# A nanobody against the helical face of ribosomal protein bS20

A helical surface rich in lysine and arginine poses an awkward chemical problem: its nonpolar patches lie among charged and polar groups, and a binder must cover the former without stranding the latter away from water. The target here was such a protein, small ribosomal subunit protein bS20 from the Patescibacteria group, and the binder was a nanobody. All structures and changes in binding described below were computed, not observed.

Target sequence: MPITKSAKKALRQNKRRRQRNLRQLNAMREIIKKIRKLVDENKKAAEGEPRQGREEALKLLPQAYKVIDKTAKIGVIKRNNAARKKSRLTKLISRGSSETAPKQS

Starting nanobody: EVQLVESGGGLVQPGGSLRLSCVGSGRNYRPAITGWYRQAPGQEPEFLARIVGLDWTEYADSVKGRFTISRDLAKSTVYLQMDYLKPEDTAVYYCNALTYSSPEDAWGQGTQVTVSS

Structure prediction before any mutation:
Amino acid sequence: MPITKSAKKALRQNKRRRQRNLRQLNAMREIIKKIRKLVDENKKAAEGEPRQGREEALKLLPQAYKVIDKTAKIGVIKRNNAARKKSRLTKLISRGSSETAPKQS
Amino acid sequence: EVQLVESGGGLVQPGGSLRLSCVGSGRNYRPAITGWYRQAPGQEPEFLARIVGLDWTEYADSVKGRFTISRDLAKSTVYLQMDYLKPEDTAVYYCNALTYSSPEDAWGQGTQVTVSS
């Protein structure tokens, strides 16, 4: 019935790891949300106005990539999931498809 | 207006290496993202590699460990070093940039890479 010293230490380490993982996941979610909000503000801009939301989103994109990659590095998300998230963010900011090359004849 | 010009393609034997260059030009050219894609005849375009910001790199799994993206900011040039080339790497290679100064993506004209005996 009494918890061993080894079991008690493992429980504390798992709690710290869980908290660290949640902080990292939340950081990733927050920067993705901020970029999406900037893009939404850009869509609401009147035609012919400067595209300020796109520029600000592009300035944040390097940090978003960093946070997404770190989230995958610590195992909170899979590497393929991280690649999809980065690609989706880039497509979201791009007016055209940044994943589409010019067509060949 | 931003313009991109690729060079360095050619014919190479299997197992060989090539280094592609992409020179960017235009007023106040400062890309936020630069990258490389390829397209073989009859295929959809394939993402290969990109640099985000100063030094964050991403590679497609199909080329990781064989291809290396790099750049020279002073020359406004992005490179793709391609090692251990295989016949399935045969394609037209395109560079791409998303810049702070242009509302649209910039694309190069493409450079042909052919890997054959």
């Amino acid at each position: 019935m009494p918890i061993t010293k080894s079991a008690k230490k493992a429980l504390r380490q798992n709690k710290r790891r869980r908290q660290r993982n949640l902080r990292q996941l939340n950081a990733m979610r927050e920067i993705i949300k901020k970029i999406r909000k900037l893009v939404d503000e850009n869509k609401k801009a009147a035609e012919g106005e400067p595209r300020q939301g796109r520029e600000e989103a592009l300035k944040l994109l390097p940090q978003a990539y960093k946070v997404i990659d770190k989230t995958a590095k610590i195992g909170v998300i899979k590497r393929n999931n991280a690649a999809r998230k980065k690609s989706r963010l880039t497509k979201l900011i791009s007016r055209g498809s940044s994943e589409t090359a010019p067509k060949q004849s | 207006e931003v313009q991109l010009v690729e060079s360095g393609g050619g014919l190479v034997q299997p197992g060989g290496s090539l280094r592609l260059s992409c020179v960017g030009s235009g007023r106040n050219y400062r890309p936020a993202i630069t990258g490389w894609y390829r397209q073989a005849p009859g295929q959809e375009p394939e993402f290969l590699a990109r640099i985000v910001g100063l030094d964050w790199t991403e590679y497609a799994d199909s080329v990781k460990g064989r291809f290396t993206i790099s750049r020279d900011l002073a020359k406004s040039t992005v490179y793709l070093q391609m090692d251990y080339l295989k016949p399935e790497d045969t394609a037209v290679y395109y560079c791409n940039a998303l810049t702070y100064s242009s509302p649209e993506d910039a694309w190069g004209q493409g450079t042909q890479v052919t890997v054959s005996s």

Numbering runs sequentially along each chain rather than following an antibody scheme. Every edit was made on the nanobody.

## The CDR loops on the helical face

At the start, CDR1 and CDR2 lay against target L58, L61, P62 and Y65, CDR3 reached toward target R54 and K59, and the framework met the target's tail.

In comparison to the starting design, the mutant carrying G53K, Y100H, S102N and D105L showed a loss of predicted affinity. It had no reliable pose, so the fate of the old contacts, including binder Y100 against target L58 and K59, was unknown. The edits were dropped.

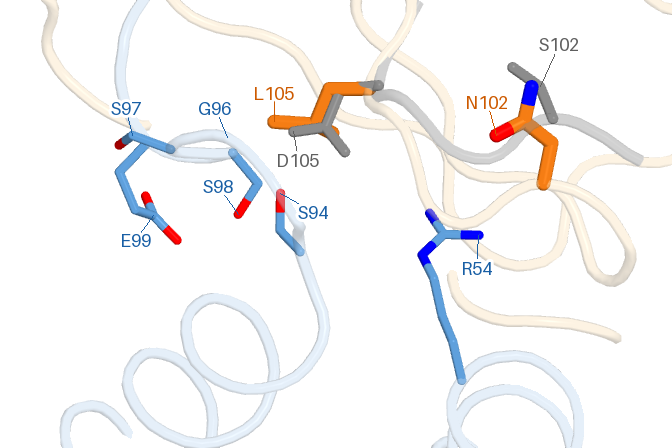
D105L and S102N near target R54, S94, S97 and S98, with the mutant laid onto the earlier pose; old side chains are gray, new ones orange and target residues blue. The close-ups each come from a single predicted structure, whose polar contacts are dashed; the text follows the consensus of the predictions, so the two can differ.

As for G53L, the binder ended up with far better predicted binding. The CDR2 glycine had only grazed target P62, whereas leucine packed against target L61, P62 and Y65, probably covering a nonpolar patch that glycine left open. Binder W56 and E58 also gained contacts with target A83 and S87, respectively, while binder A32 left target L58. This became the best design so far.

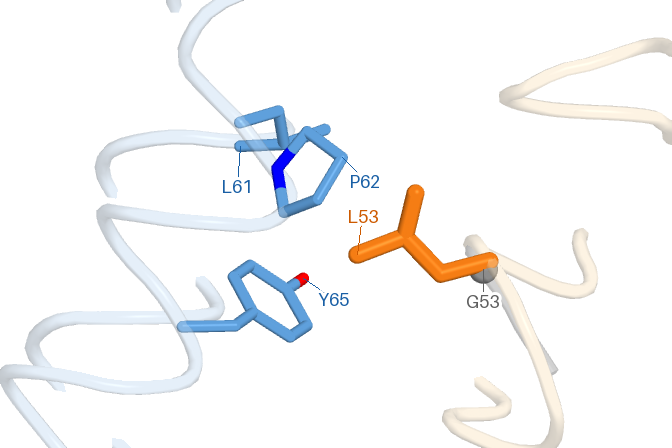
G53L beside target L61, P62 and Y65, with the old binder laid onto the new pose.

With E104R, the nanobody was expected to bind about as tightly as the best design so far. Neither side chain at this CDR3 position held a steady target contact, which may explain why reversing the charge mattered so little. The edit was not kept.

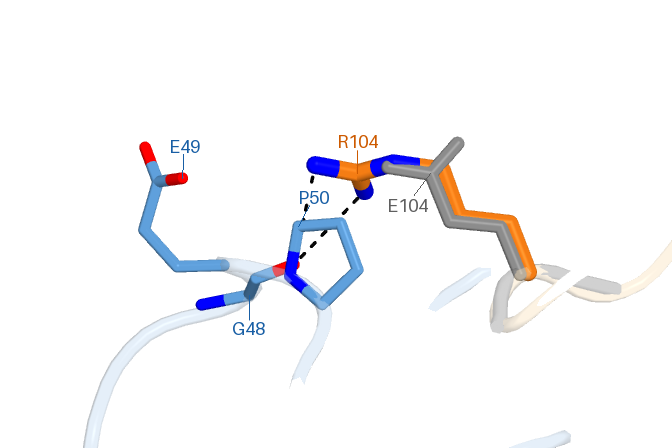
E104R with target G48, E49 and P50.

Against the best design so far, the mutant carrying L53F, Y100E, S101L and S102A showed a large loss of modelled affinity. Binder F53 kept target L61 and P62 but lost Y65, and binder E100 put a charge against target L58, though also near K59. Either could have hurt, despite new bonds from binder A102's backbone to target E55 and from binder E58 to target K91. The set was discarded.

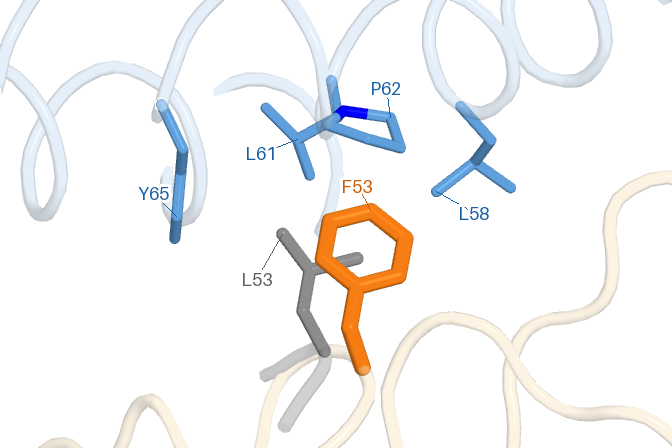
L53F among target L58, L61, P62 and Y65.

Given L53M and L98Y, the binder ended up far worse in predicted binding. Both leucines had made packing contacts, binder L53 on the patch around target P62 and binder L98 on target R54 and L58. Without a trustworthy pose, the loss could not be traced, and both leucines stayed.

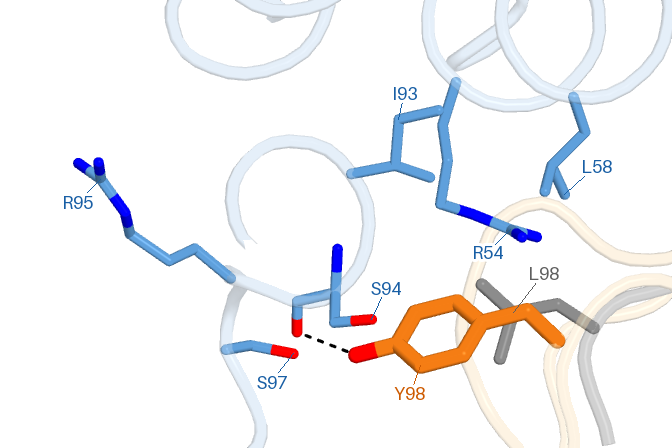
L98Y near target R54, L58, I93 and S97.

With I33V, R50Y, L53F and W56G, the nanobody was computed to bind far more loosely, and this mutant too was dropped. Binder I33 had touched target L58 and L61, and binder W56 had covered target Y65, A83 and K86. Shrinking both plausibly removed useful packing, but no dependable pose emerged to show it.

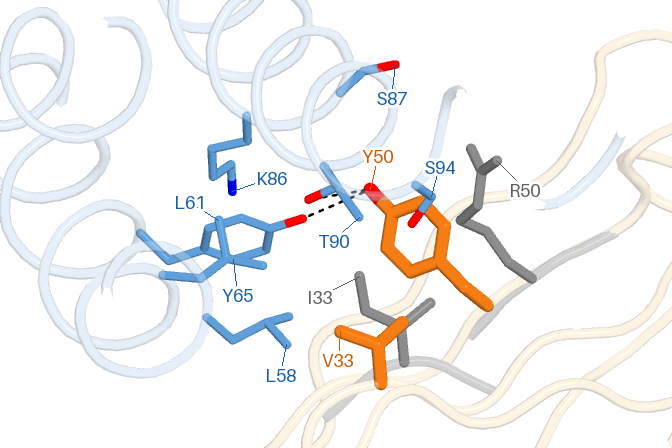
I33V and R50Y with target L58, L61, Y65 and T90.

## The edges of CDR2 and CDR3

Relative to the best design so far, the E58S mutant showed lower predicted affinity. The binder's glutamate had packed and hydrogen-bonded with target S87, which serine scarcely reached. Binder W56 picked up a contact there, apparently too little to replace the bond, so glutamate was retained.

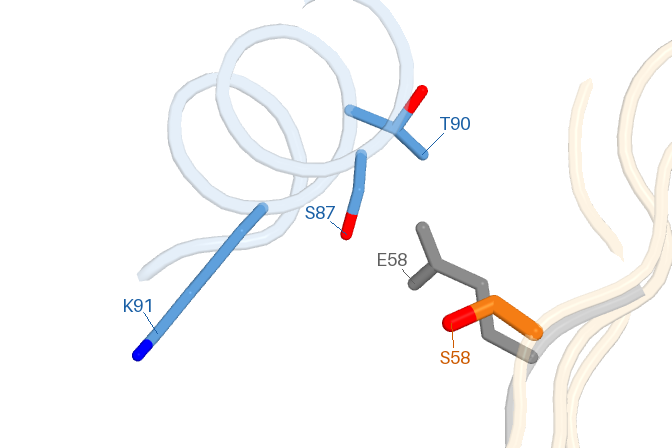
E58S beside target S87, T90 and K91.

As for L54K and Y100F, the binder ended up binding better in the prediction. Binder position 54 made no steady contact before or after. Binder F100 kept target L58 and K59 and added P62, suggesting that a ring without a hydroxyl suited this largely nonpolar spot, although the edits were not tested separately. Both were carried forward.

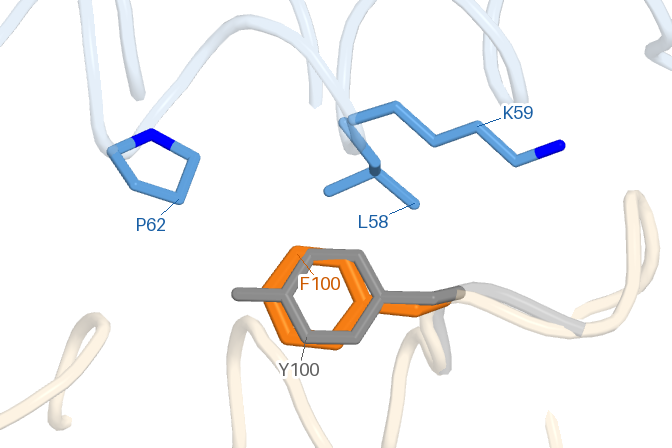
Y100F against target L58, K59 and P62.

With I33K, V52L, L98Y and D105Q, the nanobody was predicted to bind far more loosely. Binder I33 had rested on target leucines, unpromising neighbours for lysine, and binder D105 had by now formed a salt bridge with target R54, which neutral glutamine cannot make. These remained only suspects because the pose was uncertain, and nothing was kept.

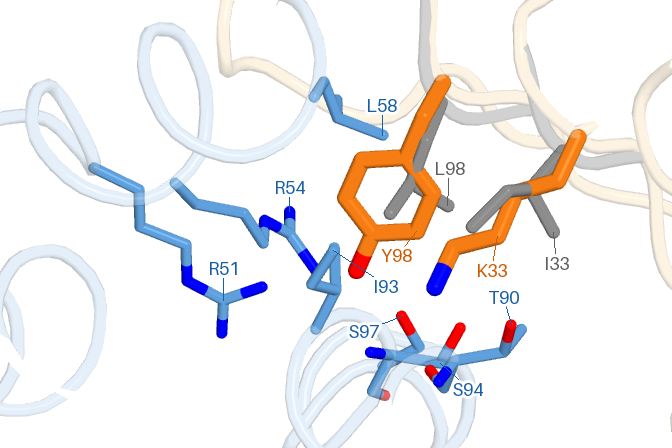
I33K and L98Y near target R54, L58, T90 and S94, with the mutant laid onto the earlier pose.

Compared with the best design so far, the mutant carrying W56F, T99L, S101Y and E104R showed a gain in computed affinity. Binder F56 kept target Y65, A83 and K86 and added S87. Binder Y101 packed on target K59, where the serine had merely brushed E55; aromatic rings can lie well along a lysine's hydrocarbon stem. Binder positions 99 and 104 remained marginal. The rings were plausible contributors, though neither was isolated, and all four edits were adopted.

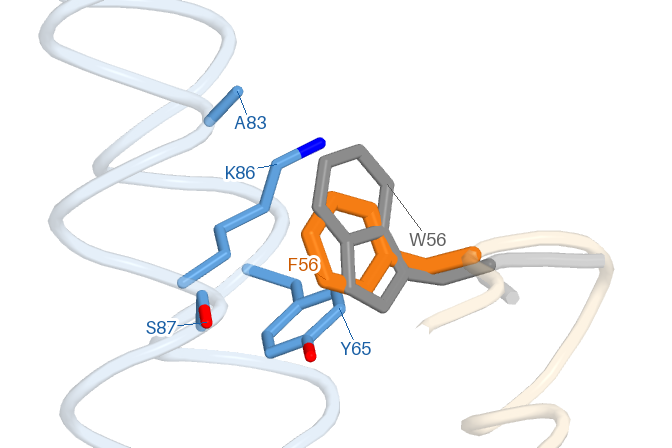
W56F among target Y65, A83, K86 and S87.

After E58W, L98E, Y101R and R104S, the binder ended up with much weaker predicted binding. Binder E98 gained a salt bridge with target R54 but no longer packed on target L58. Binder W58 gave up the hydrogen bond to target S87, and binder R101 lost target K59. The pose shifted, separating binder I33 from target L61 and binder V52 from target Y65. New polar contacts seemingly could not repay these losses, and the mutant was set aside.

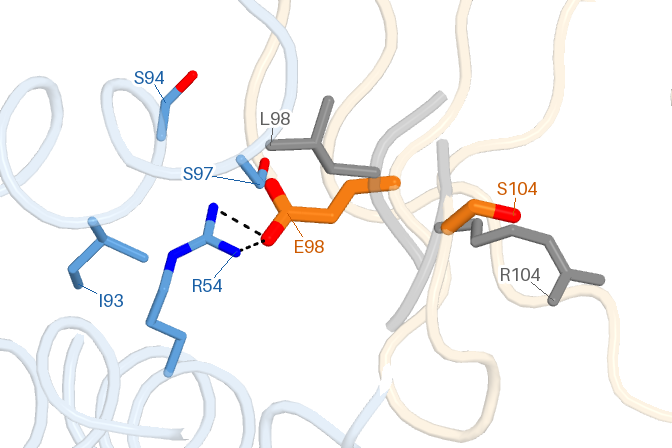
L98E and R104S near target R54, I93, S94 and S97, with the old binder laid onto the new pose.

## CDR3 around target R54

With D105H, the nanobody was modelled to bind more loosely. Histidine preserved the hydrogen bond to target S97 and packed on target S94 and S97, but the salt bridge to target R54 vanished, as did binder F100's contact with target K59. This suggested that the negative charge mattered, and aspartate stayed.

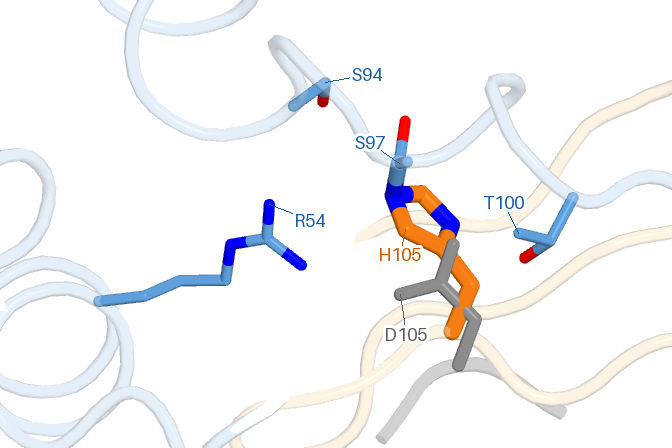
D105H with target R54, S94, S97 and T100.

Next to the best design so far, the P103N mutant showed essentially unchanged predicted affinity. Proline had only skimmed target R54 and E55, while asparagine packed on target P50 and R51. These peripheral contacts apparently added little, and the edit was not adopted.

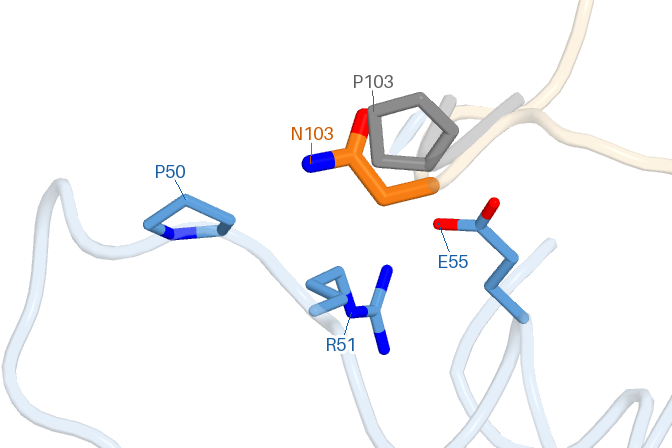
P103N beside target P50, R51 and E55.

As for R50M and L98F, the binder ended up far worse in computed binding. Binder M50 packed on target T90, K91 and S94, which arginine had hardly touched, and binder F98 added target R51 and E55 to the leucine's contacts. Binder Y37 lost target S98, but the contacts did not readily explain so large a drop. Both edits were rejected.

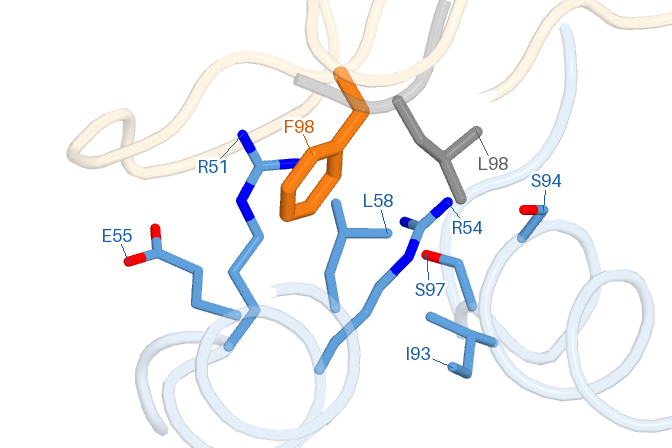
L98F among target R51, R54, E55 and L58.

With D105Y, the nanobody was predicted to bind far more loosely. Tyrosine hydrogen-bonded to target S94, giving up both the R54 salt bridge and the bond to S97. The pose shifted, costing contacts with target L61, S98 and A101. Added bulk probably compounded the loss of charge, and aspartate again stayed.

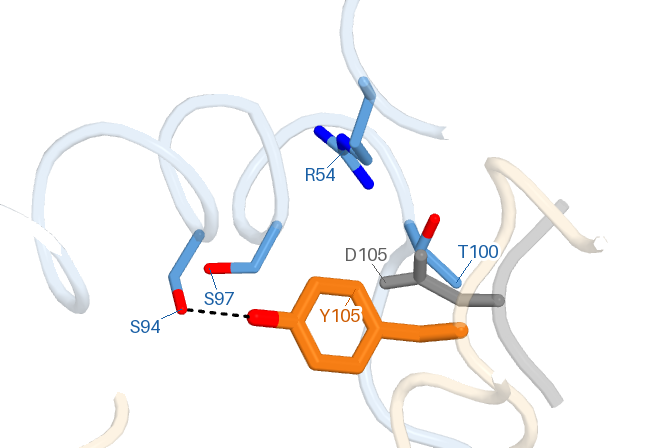
D105Y near target R54, S94, S97 and T100.

## CDR2 around target Y65

In comparison to the best design so far, the mutant carrying L53F, F56Y, F100P and R104N showed a large fall in expected affinity. This time binder F53 retained all the leucine's partners. Binder Y56, however, lost target A83 and S87, and binder P100 made only glancing contact where phenylalanine had packed. That thinner packing was a likely cause, and the edits were dropped.

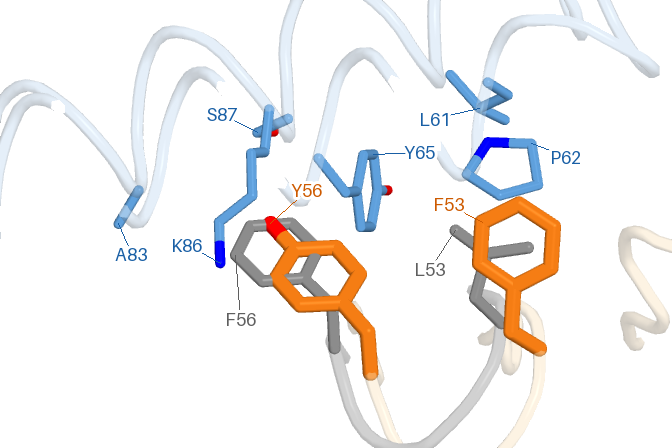
F56Y and L53F with target L61, P62, Y65, A83, K86 and S87.

Given L53G and F56W, the binder ended up with far poorer predicted binding. Glycine abandoned target L61, P62 and Y65. Tryptophan lost target S87 but hydrogen-bonded to Y65, and binder E58 formed a salt bridge with target K91. The earlier gain from G53L alone pointed to the missing leucine as the main cost. Neither edit was kept.

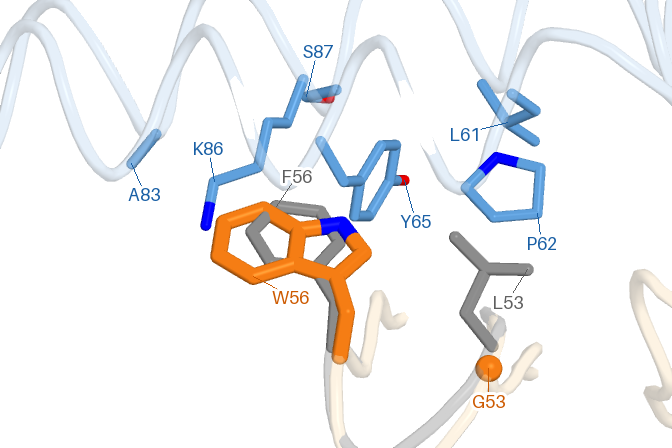
F56W and L53G with target L61, P62, Y65, A83, K86 and S87.

## The interface as a whole

The best design overall carried G53L, L54K, W56F, T99L, Y100F, S101Y and E104R. It was predicted to bind far better than the start, with a confidently modelled interface.

Final nanobody: EVQLVESGGGLVQPGGSLRLSCVGSGRNYRPAITGWYRQAPGQEPEFLARIVLKDFTEYADSVKGRFTISRDLAKSTVYLQMDYLKPEDTAVYYCNALLFYSPRDAWGQGTQVTVSS

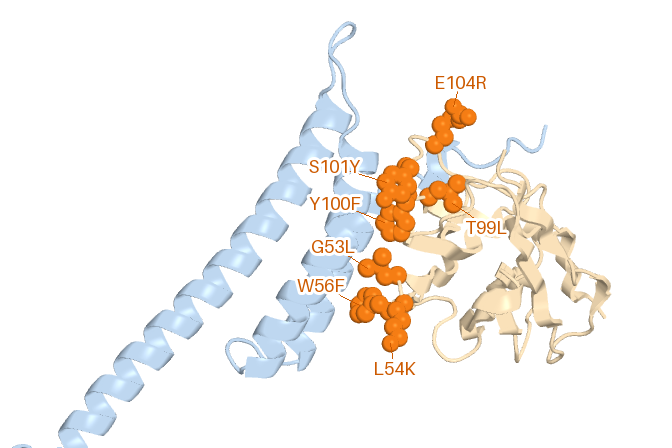
The final complex, with the target pale blue, the binder pale orange and side chains that differ from the start as orange spheres.

The predictions favored nonpolar cover for target L58, L61, P62 and Y65. Leucine at binder position 53 had the clearest support, flanked by binder I33, V52 and L98. Aromatic rings at binder positions 56, 100 and 101 extended that cover to target A83, K86 and K59, though they arrived alongside other edits.

Around this core, the predictions favored acidic side chains with specific partners: binder D105 for target R54 and S97, and binder E58 for target S87. Framework residues Y37, Q39, P45, Y94 and W107 held the target's tail and were never varied, while binder positions 103 and 104 tolerated the single edits tried.

The changes to avoid, by these predictions, were removing either acid or emptying position 53. Replacing binder L98 with an aromatic or acidic residue also accompanied large losses, though always with other edits. Extra contacts did not reliably improve predicted binding, especially when the core packing or its polar anchors were disturbed.